Engineer: The feature that stands out on this target is an exposed tyrosine, with two glutamates just before it in the chain and a proline just after. The target is a cupin from Roseburia, and the binder is a nanobody. Residues are numbered straight along each chain, not by an antibody scheme.
Target sequence: MSTLKNLPTEKAQPLDHLIDIREHQVVSMSLSNSDHVRMTMLAFADGEDVREEEYPGDTMYVLLDGEAYIYTKDQNYLLQKGETLMIPEGISHGVKGNGAFKLMQITVTG
Starting nanobody: EVQLQASGGGFVQPGGSLRLSCAASGSLSDFLLVGWFRQAPGKEREFVSAIYTGGSDKSYYADSVKGRFTISRDNSKNTVYLQMNSLRAEDTATYYCAPSLVGLHPKFFTYWGQGTQVTVSS

Structure prediction before any mutation:
Amino acid sequence: MSTLKNLPTEKAQPLDHLIDIREHQVVSMSLSNSDHVRMTMLAFADGEDVREEEYPGDTMYVLLDGEAYIYTKDQNYLLQKGETLMIPEGISHGVKGNGAFKLMQITVTG
Amino acid sequence: EVQLQASGGGFVQPGGSLRLSCAASGSLSDFLLVGWFRQAPGKEREFVSAIYTGGSDKSYYADSVKGRFTISRDNSKNTVYLQMNSLRAEDTATYYCAPSLVGLHPKFFTYWGQGTQVTVSS
Repeated sequence: MSTLKNLPTEKAQPLDHLIDIREHQVVSMSLSNSDHVRMTMLAFADGEDVREEEYPGDTMYVLLDGEAYIYTKDQNYLLQKGETLMIPEGISHGVKGNGAFKLMQITVTG
Repeated sequence: EVQLQASGGGFVQPGGSLRLSCAASGSLSDFLLVGWFRQAPGKEREFVSAIYTGGSDKSYYADSVKGRFTISRDNSKNTVYLQMNSLRAEDTATYYCAPSLVGLHPKFFTYWGQGTQVTVSS
């Protein structure tokens, strides 16, 4: 019945403590069970990235730890811890770090 | 957690058609993408096709299957399909489906289930 998962229900915790960076990979954890909202935590090792892709809805990013860039064909946006950026549907973008980092990705469809 | 099960393989003559199904035990919306891959004996697993599981049904195809294969999804049934037309002997392989939470690069597809055998032979 719950539309959210893998989140604490008994004691508040820092969000970035829910996922760990692992060497040479991108770790992912789904936080949602919904046809309209996809919420994913991602942890990138230094040097890992996601190349430009067109996502299936408006996509919001929240930087949880470290520093990262969200980039499009024409723009490069630096995000620091606690900052957010939304990329509208139809605009391809990629993600890369300035070192290892953690972020939340939220895509809303519908 | 959510598992994907490929099915629908079989024997078919060259030029024939088959439809593969990839059924999820939960919601397709947990994933960013579902992809089809195939592996023939003695060869590496190769990308066939992928589809975003929300929004506009945007999809991708390997050059070797463009125009012959069509990927689709039915989120109400938590199933992704691969319609394979104009089949050739070189399409003979075990076909697998797998999800990605991250992106299109093959390294991001994980949690491989059992595949389904497609054999194209006269």
What should be understood before looking at any replacement?

Analyst: That every structure and every binding effect discussed here is computed; none has been measured. The tyrosine is the target's Y55, between E53, E54 and P56. In the starting model, the binder's Y52 and K58, both in CDR2, meet that stretch, as does L104 in CDR3. CDR1 reaches it through L32, which also touches the target's R38. Elsewhere, the binder's D30 pairs with the target's K5, K107 pairs with E48, and F108 rests on V26 and V50. This starting design is the first baseline.

Engineer: Begin with L32 in CDR1, which lies against the target's R38 and Y55. What consequence does L32G have for predicted binding?

Analyst: Binding is predicted to become much weaker. Leucine gives R38 and Y55 a greasy surface to rest on, while glycine has no side chain to offer. The likely reason is that lost contact, though the model finds no dependable placement for the variant, so its new contacts can't be read. The baseline keeps L32.

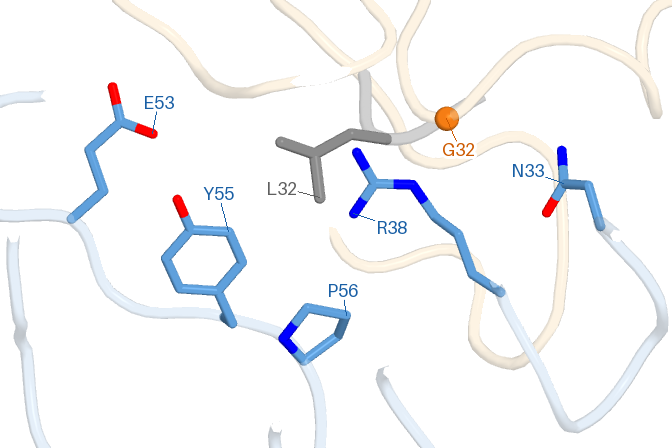
L32G in close-up, with the old side chain in gray, the new residue in orange and the target's N33, R38, E53, Y55 and P56 in blue. The close-ups each come from a single predicted structure, whose polar contacts are dashed; the description keeps to bonds found in a majority of the models.

Engineer: Next, G55 in CDR2, which makes only slight contact with the target's P56 and T109. Imagine a binder that differs from the baseline only by G55R. How would its affinity compare?

Analyst: Lower, by prediction, and plainly so. Arginine puts a long, charged side chain where glycine had none. Crowding beside P56 and T109 is a reasonable inference, but the variant's docking is too uncertain to show it. G55 stays.

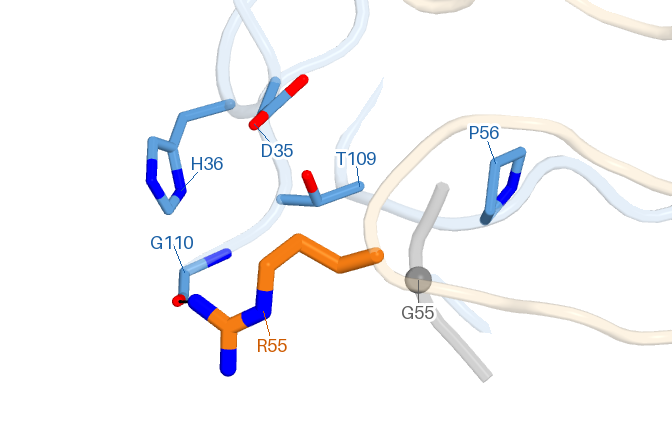
G55R in close-up, with the target's D35, H36, P56, T109 and G110.

Engineer: Y52, also in CDR2, hydrogen-bonds to E53 and to the backbone of E54, and its ring lies on P56. Is the Y52W candidate predicted to be an improvement on the baseline?

Analyst: No, it is predicted to be a large step backward. Tryptophan is still aromatic, but it is bulkier and lacks tyrosine's hydroxyl. Poorer fit and lost hydrogen bonding probably both matter. The model gives no reliable arrangement in which to check either, and the baseline keeps Y52.

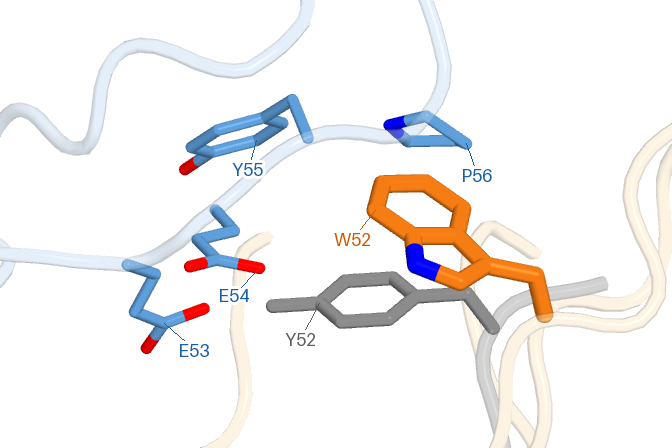
Y52W in close-up, with the target's E53, E54, Y55 and P56.

Engineer: Back in CDR1, L33 sits near the target's E53 with very little contact. Quick question: does L33D make the binder bind better?

Analyst: No, the prediction is that it binds far worse. Aspartate brings a negative charge close to E53, which is also negative, so repulsion is the natural inference. No trustworthy pose emerges for the variant, and L33 remains in the baseline.

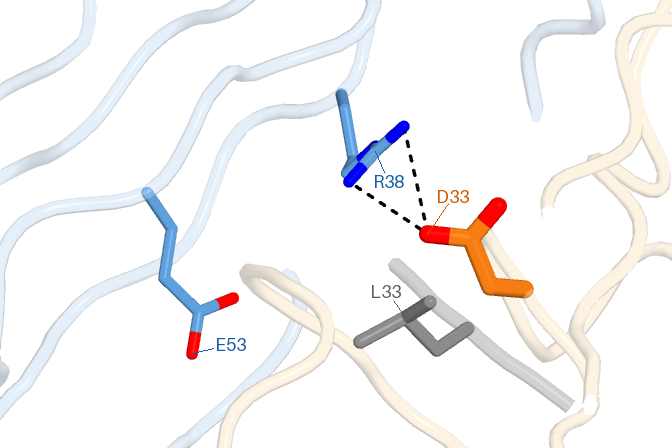
L33D in close-up, with the target's R38 and E53.

Engineer: G103 in CDR3 also comes near E53, again only lightly. Should G103Y be considered a gain-of-binding replacement?

Analyst: No, it is predicted to lose binding, and by a wide margin. A large aromatic ring replaces a residue with no side chain, at a point where the loop already runs close to the target. Crowding is the likely cause, though the modelled complex is too unsure to confirm it. G103 is kept.

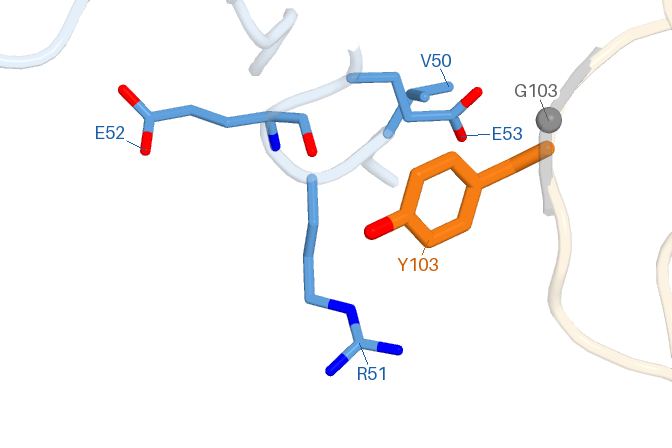
G103Y laid onto the earlier design's pose, with the target's V50, R51, E52 and E53.

Engineer: G54 in CDR2 is next to G55 and likewise only grazes P56 and T109. Tighter or looser after G54I?

Analyst: Tighter, according to the prediction. Where glycine had almost no contact, isoleucine reaches the target's D35, R38 and T109. The gain probably comes from a compact greasy side chain covering surface that was left open. I54 is carried forward, so the baseline now differs from the start by G54I.

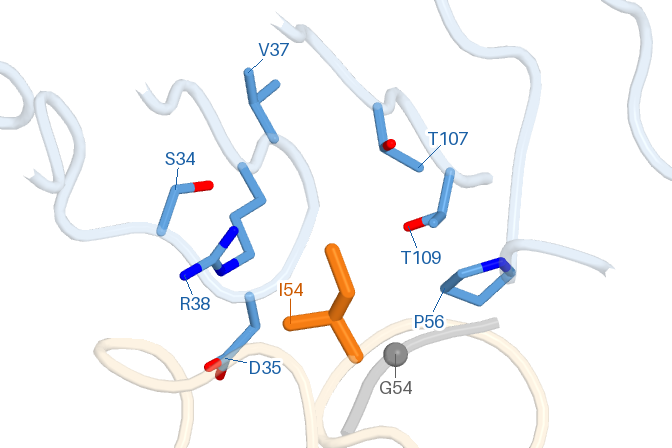
G54I in close-up, with the target's S34, D35, V37, R38, P56, T107 and T109.

Engineer: At the other end of the interface, F108 in CDR3 rests on V26 and V50. What consequence does F108S have for predicted binding?

Analyst: Binding is expected to become much weaker. V26 and V50 are both greasy, and phenylalanine suits them with a broad ring of the same character. Serine is small and polar, so it probably can't fill that space. The variant has no settled pose, and the baseline keeps F108.

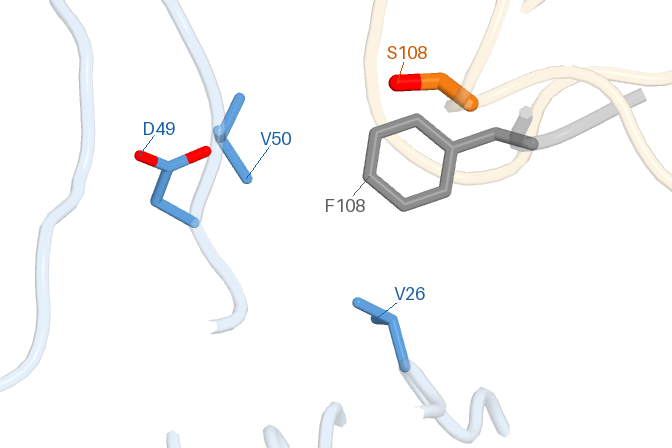
F108S in close-up, with the target's V26, D49 and V50.

Engineer: K58 in CDR2 forms a salt bridge with E54 and lies along it. If K58Q is the only difference from the baseline, how does the affinity compare?

Analyst: It is predicted to be far lower. Glutamine is polar and can still hydrogen-bond, but it has no charge to set against E54's negative one. Losing the salt bridge is the likeliest explanation, although the candidate's position on the target is left unresolved. K58 stays.

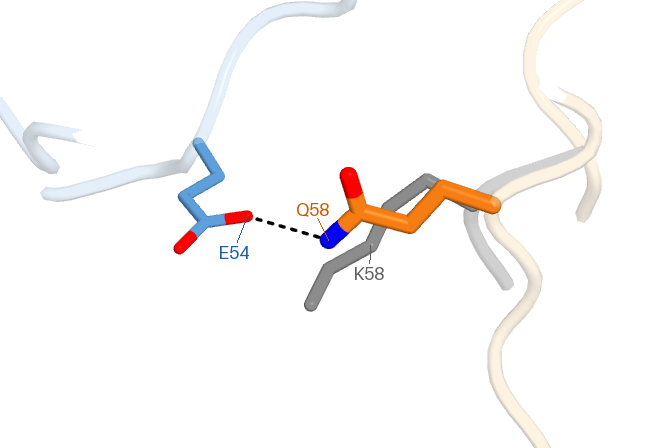
K58Q in close-up, with the target's E54.

Engineer: Return to Y52. With I54 in place, it hydrogen-bonds to E53 and rests on P56. Is the Y52M candidate predicted to improve on the baseline?

Analyst: No, it is predicted to be a large step backward. Methionine is greasy enough to touch a proline, but it has no ring and can't replace tyrosine's hydrogen bond to E53. Those losses plausibly explain the drop, with the caution that no firm binding arrangement is modelled. Y52 remains.

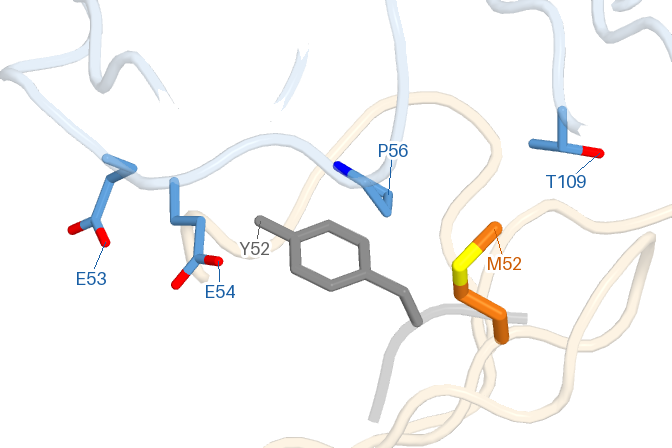
Y52M in close-up, with the target's E53, E54, P56 and T109.

Engineer: And Y52H, a smaller aromatic ring at the same position? Does that make the binder bind better?

Analyst: Yes, predicted binding goes up. The hydrogen bond to E53 gives way to one from the H52 side chain to the backbone of E54, and the ring now touches Y55 as well as P56. L32 and I54 also gain contact with P56, while L104 loses its side-chain packing against E53. A ring that is both compact and polar seems to suit this spot. H52 joins I54 in the baseline.

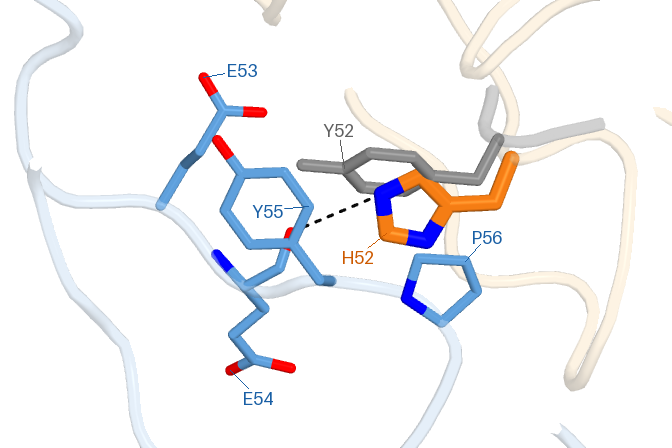
Y52H in close-up, with the target's E53, E54, Y55 and P56.

Engineer: S29 in CDR1 now hydrogen-bonds to the backbone of S34. Should S29T be considered a gain-of-binding replacement?

Analyst: No, binding is predicted to be about neutral. Threonine hydrogen-bonds to the target's N33 instead and rests against S34. It keeps serine's hydroxyl and adds only a methyl group, so one modest polar contact probably stands in for another. With no clear advantage, the baseline keeps S29.

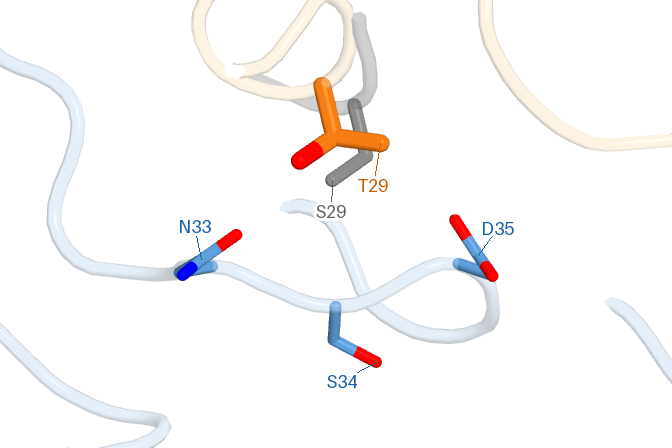
S29T in close-up, with the target's N33, S34 and D35.

Engineer: L32 now touches Y55 and P56. Tighter or looser after L32M?

Analyst: Looser, by prediction, though less severely than with glycine here. Methionine touches R38 and Y55 but gives up P56. A new hydrogen bond from the backbone of D30 to R38 doesn't appear to make up for it. Methionine is also greasy, so the difference may lie in its longer, more flexible shape. L32 stays.

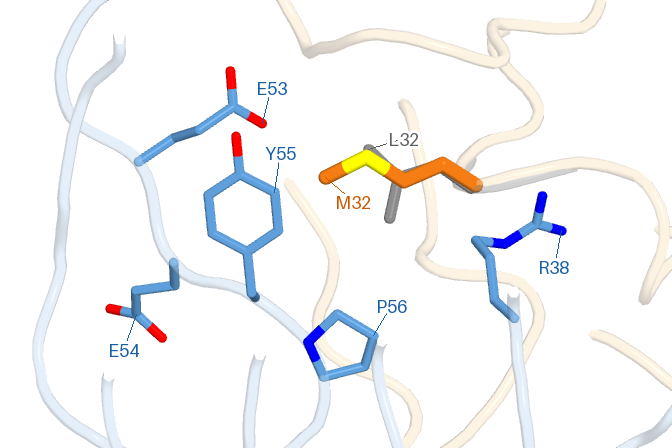
L32M in close-up, with the target's R38, E53, E54, Y55 and P56.

Engineer: I54 currently lies against D35, P56 and T109. What consequence does I54Y have for predicted binding?

Analyst: Binding is predicted to become weaker. The contacts don't explain why: tyrosine leaves D35 but still touches P56 and T109, and it adds R38 and T107. S29 even gains a hydrogen bond to D35. Perhaps the larger ring fits less comfortably, but that is only a guess. The baseline keeps I54.

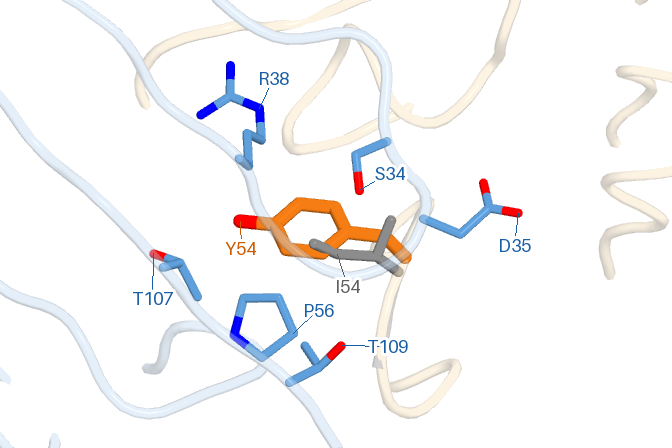
I54Y in close-up, with the target's S34, D35, R38, P56, T107 and T109.

Engineer: L101 in CDR3 rests on S28, and its backbone hydrogen-bonds to R38. Picture a binder that differs from the baseline only by L101S. How would its affinity compare?

Analyst: Higher, by prediction. The backbone hydrogen bond to R38 survives, while the side chain's contact with S28 disappears. No new contact accounts for the gain. One inference is that a greasy leucine was poorly matched to a polar serine, so little was lost with it. S101 is carried forward alongside H52 and I54.

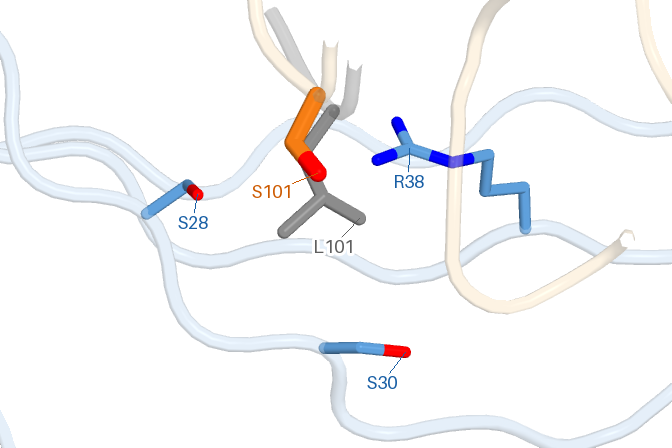
L101S in close-up, with the target's S28, S30 and R38.

Engineer: Its neighbour V102 lies against the target's V26. Is the V102G candidate predicted to be an improvement on the baseline?

Analyst: No, it is predicted to be a large step backward. Valine against valine is a simple greasy match, and glycine removes the binder's half of it. That is the probable reason, though the variant's placement can't be relied on. V102 stays.

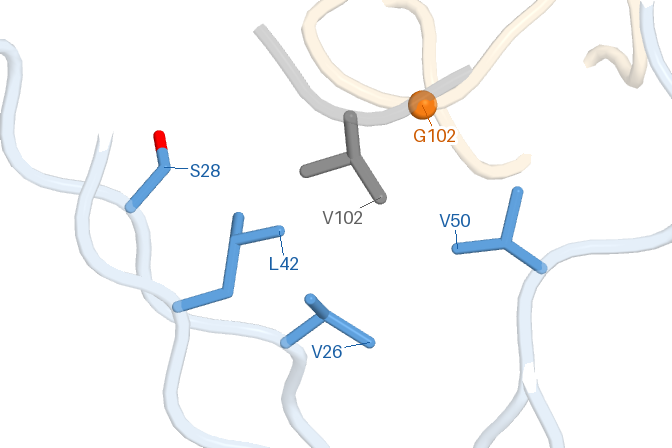
V102G in close-up, with the target's V26, S28, L42 and V50.

Engineer: Position 52 again, now starting from histidine, which hydrogen-bonds to the backbone of E54 and touches Y55 and P56. Does H52W make the binder bind better?

Analyst: No, it is predicted to bind far worse. Tryptophan still touches Y55 and P56 but loses the hydrogen bond to E54. Around it, L32 loses both Y55 and P56, and I54 loses P56. K58 does gain packing against E54, which evidently isn't enough. The bulkier ring probably displaces its neighbours. The baseline keeps H52.

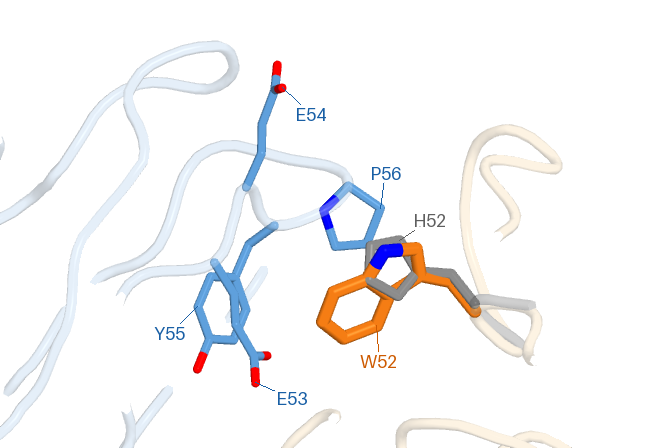
H52W in close-up, with the target's E53, E54, Y55 and P56.

Engineer: Which design stands as the overall best?

Analyst: The one carrying Y52H + G54I + L101S, predicted to bind far better than the start.
Final nanobody: EVQLQASGGGFVQPGGSLRLSCAASGSLSDFLLVGWFRQAPGKEREFVSAIHTIGSDKSYYADSVKGRFTISRDNSKNTVYLQMNSLRAEDTATYYCAPSSVGLHPKFFTYWGQGTQVTVSS

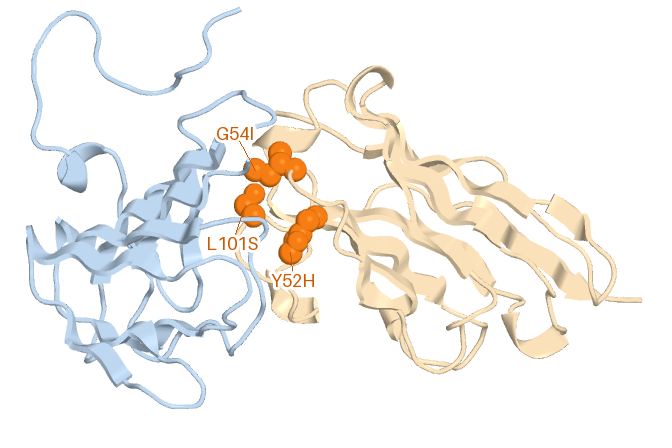
The whole final complex, with the target in pale blue, the binder in pale orange and the side chains that differ from the start shown as orange spheres.

Engineer: So what does this target want from a binder?

Analyst: The predictions favor matching each patch with its own chemistry. Facing E54, Y55 and P56, position 52 favors a compact, polar aromatic: histidine over tyrosine, with tryptophan and methionine both poor. Position 32 favors leucine, since methionine is weaker and glycine much worse. Position 58 needs lysine's positive charge opposite E54, because neutral glutamine fails.

Near D35, R38 and T109, position 54 favors isoleucine over both glycine and tyrosine. Around V26 and V50, V102 and F108 should stay greasy, as stripping either back is predicted to be costly. Next to them, position 101 does better with small, polar serine than with leucine, for reasons the contacts leave open. Position 29 tolerates serine or threonine.

The things to avoid are a negative charge at position 33, near E53, and large side chains at 55 and 103, where glycine is preferred. The salt bridges from D30 to K5 and from K107 to E48 are present in the final model and look worth keeping, but no replacement tests them.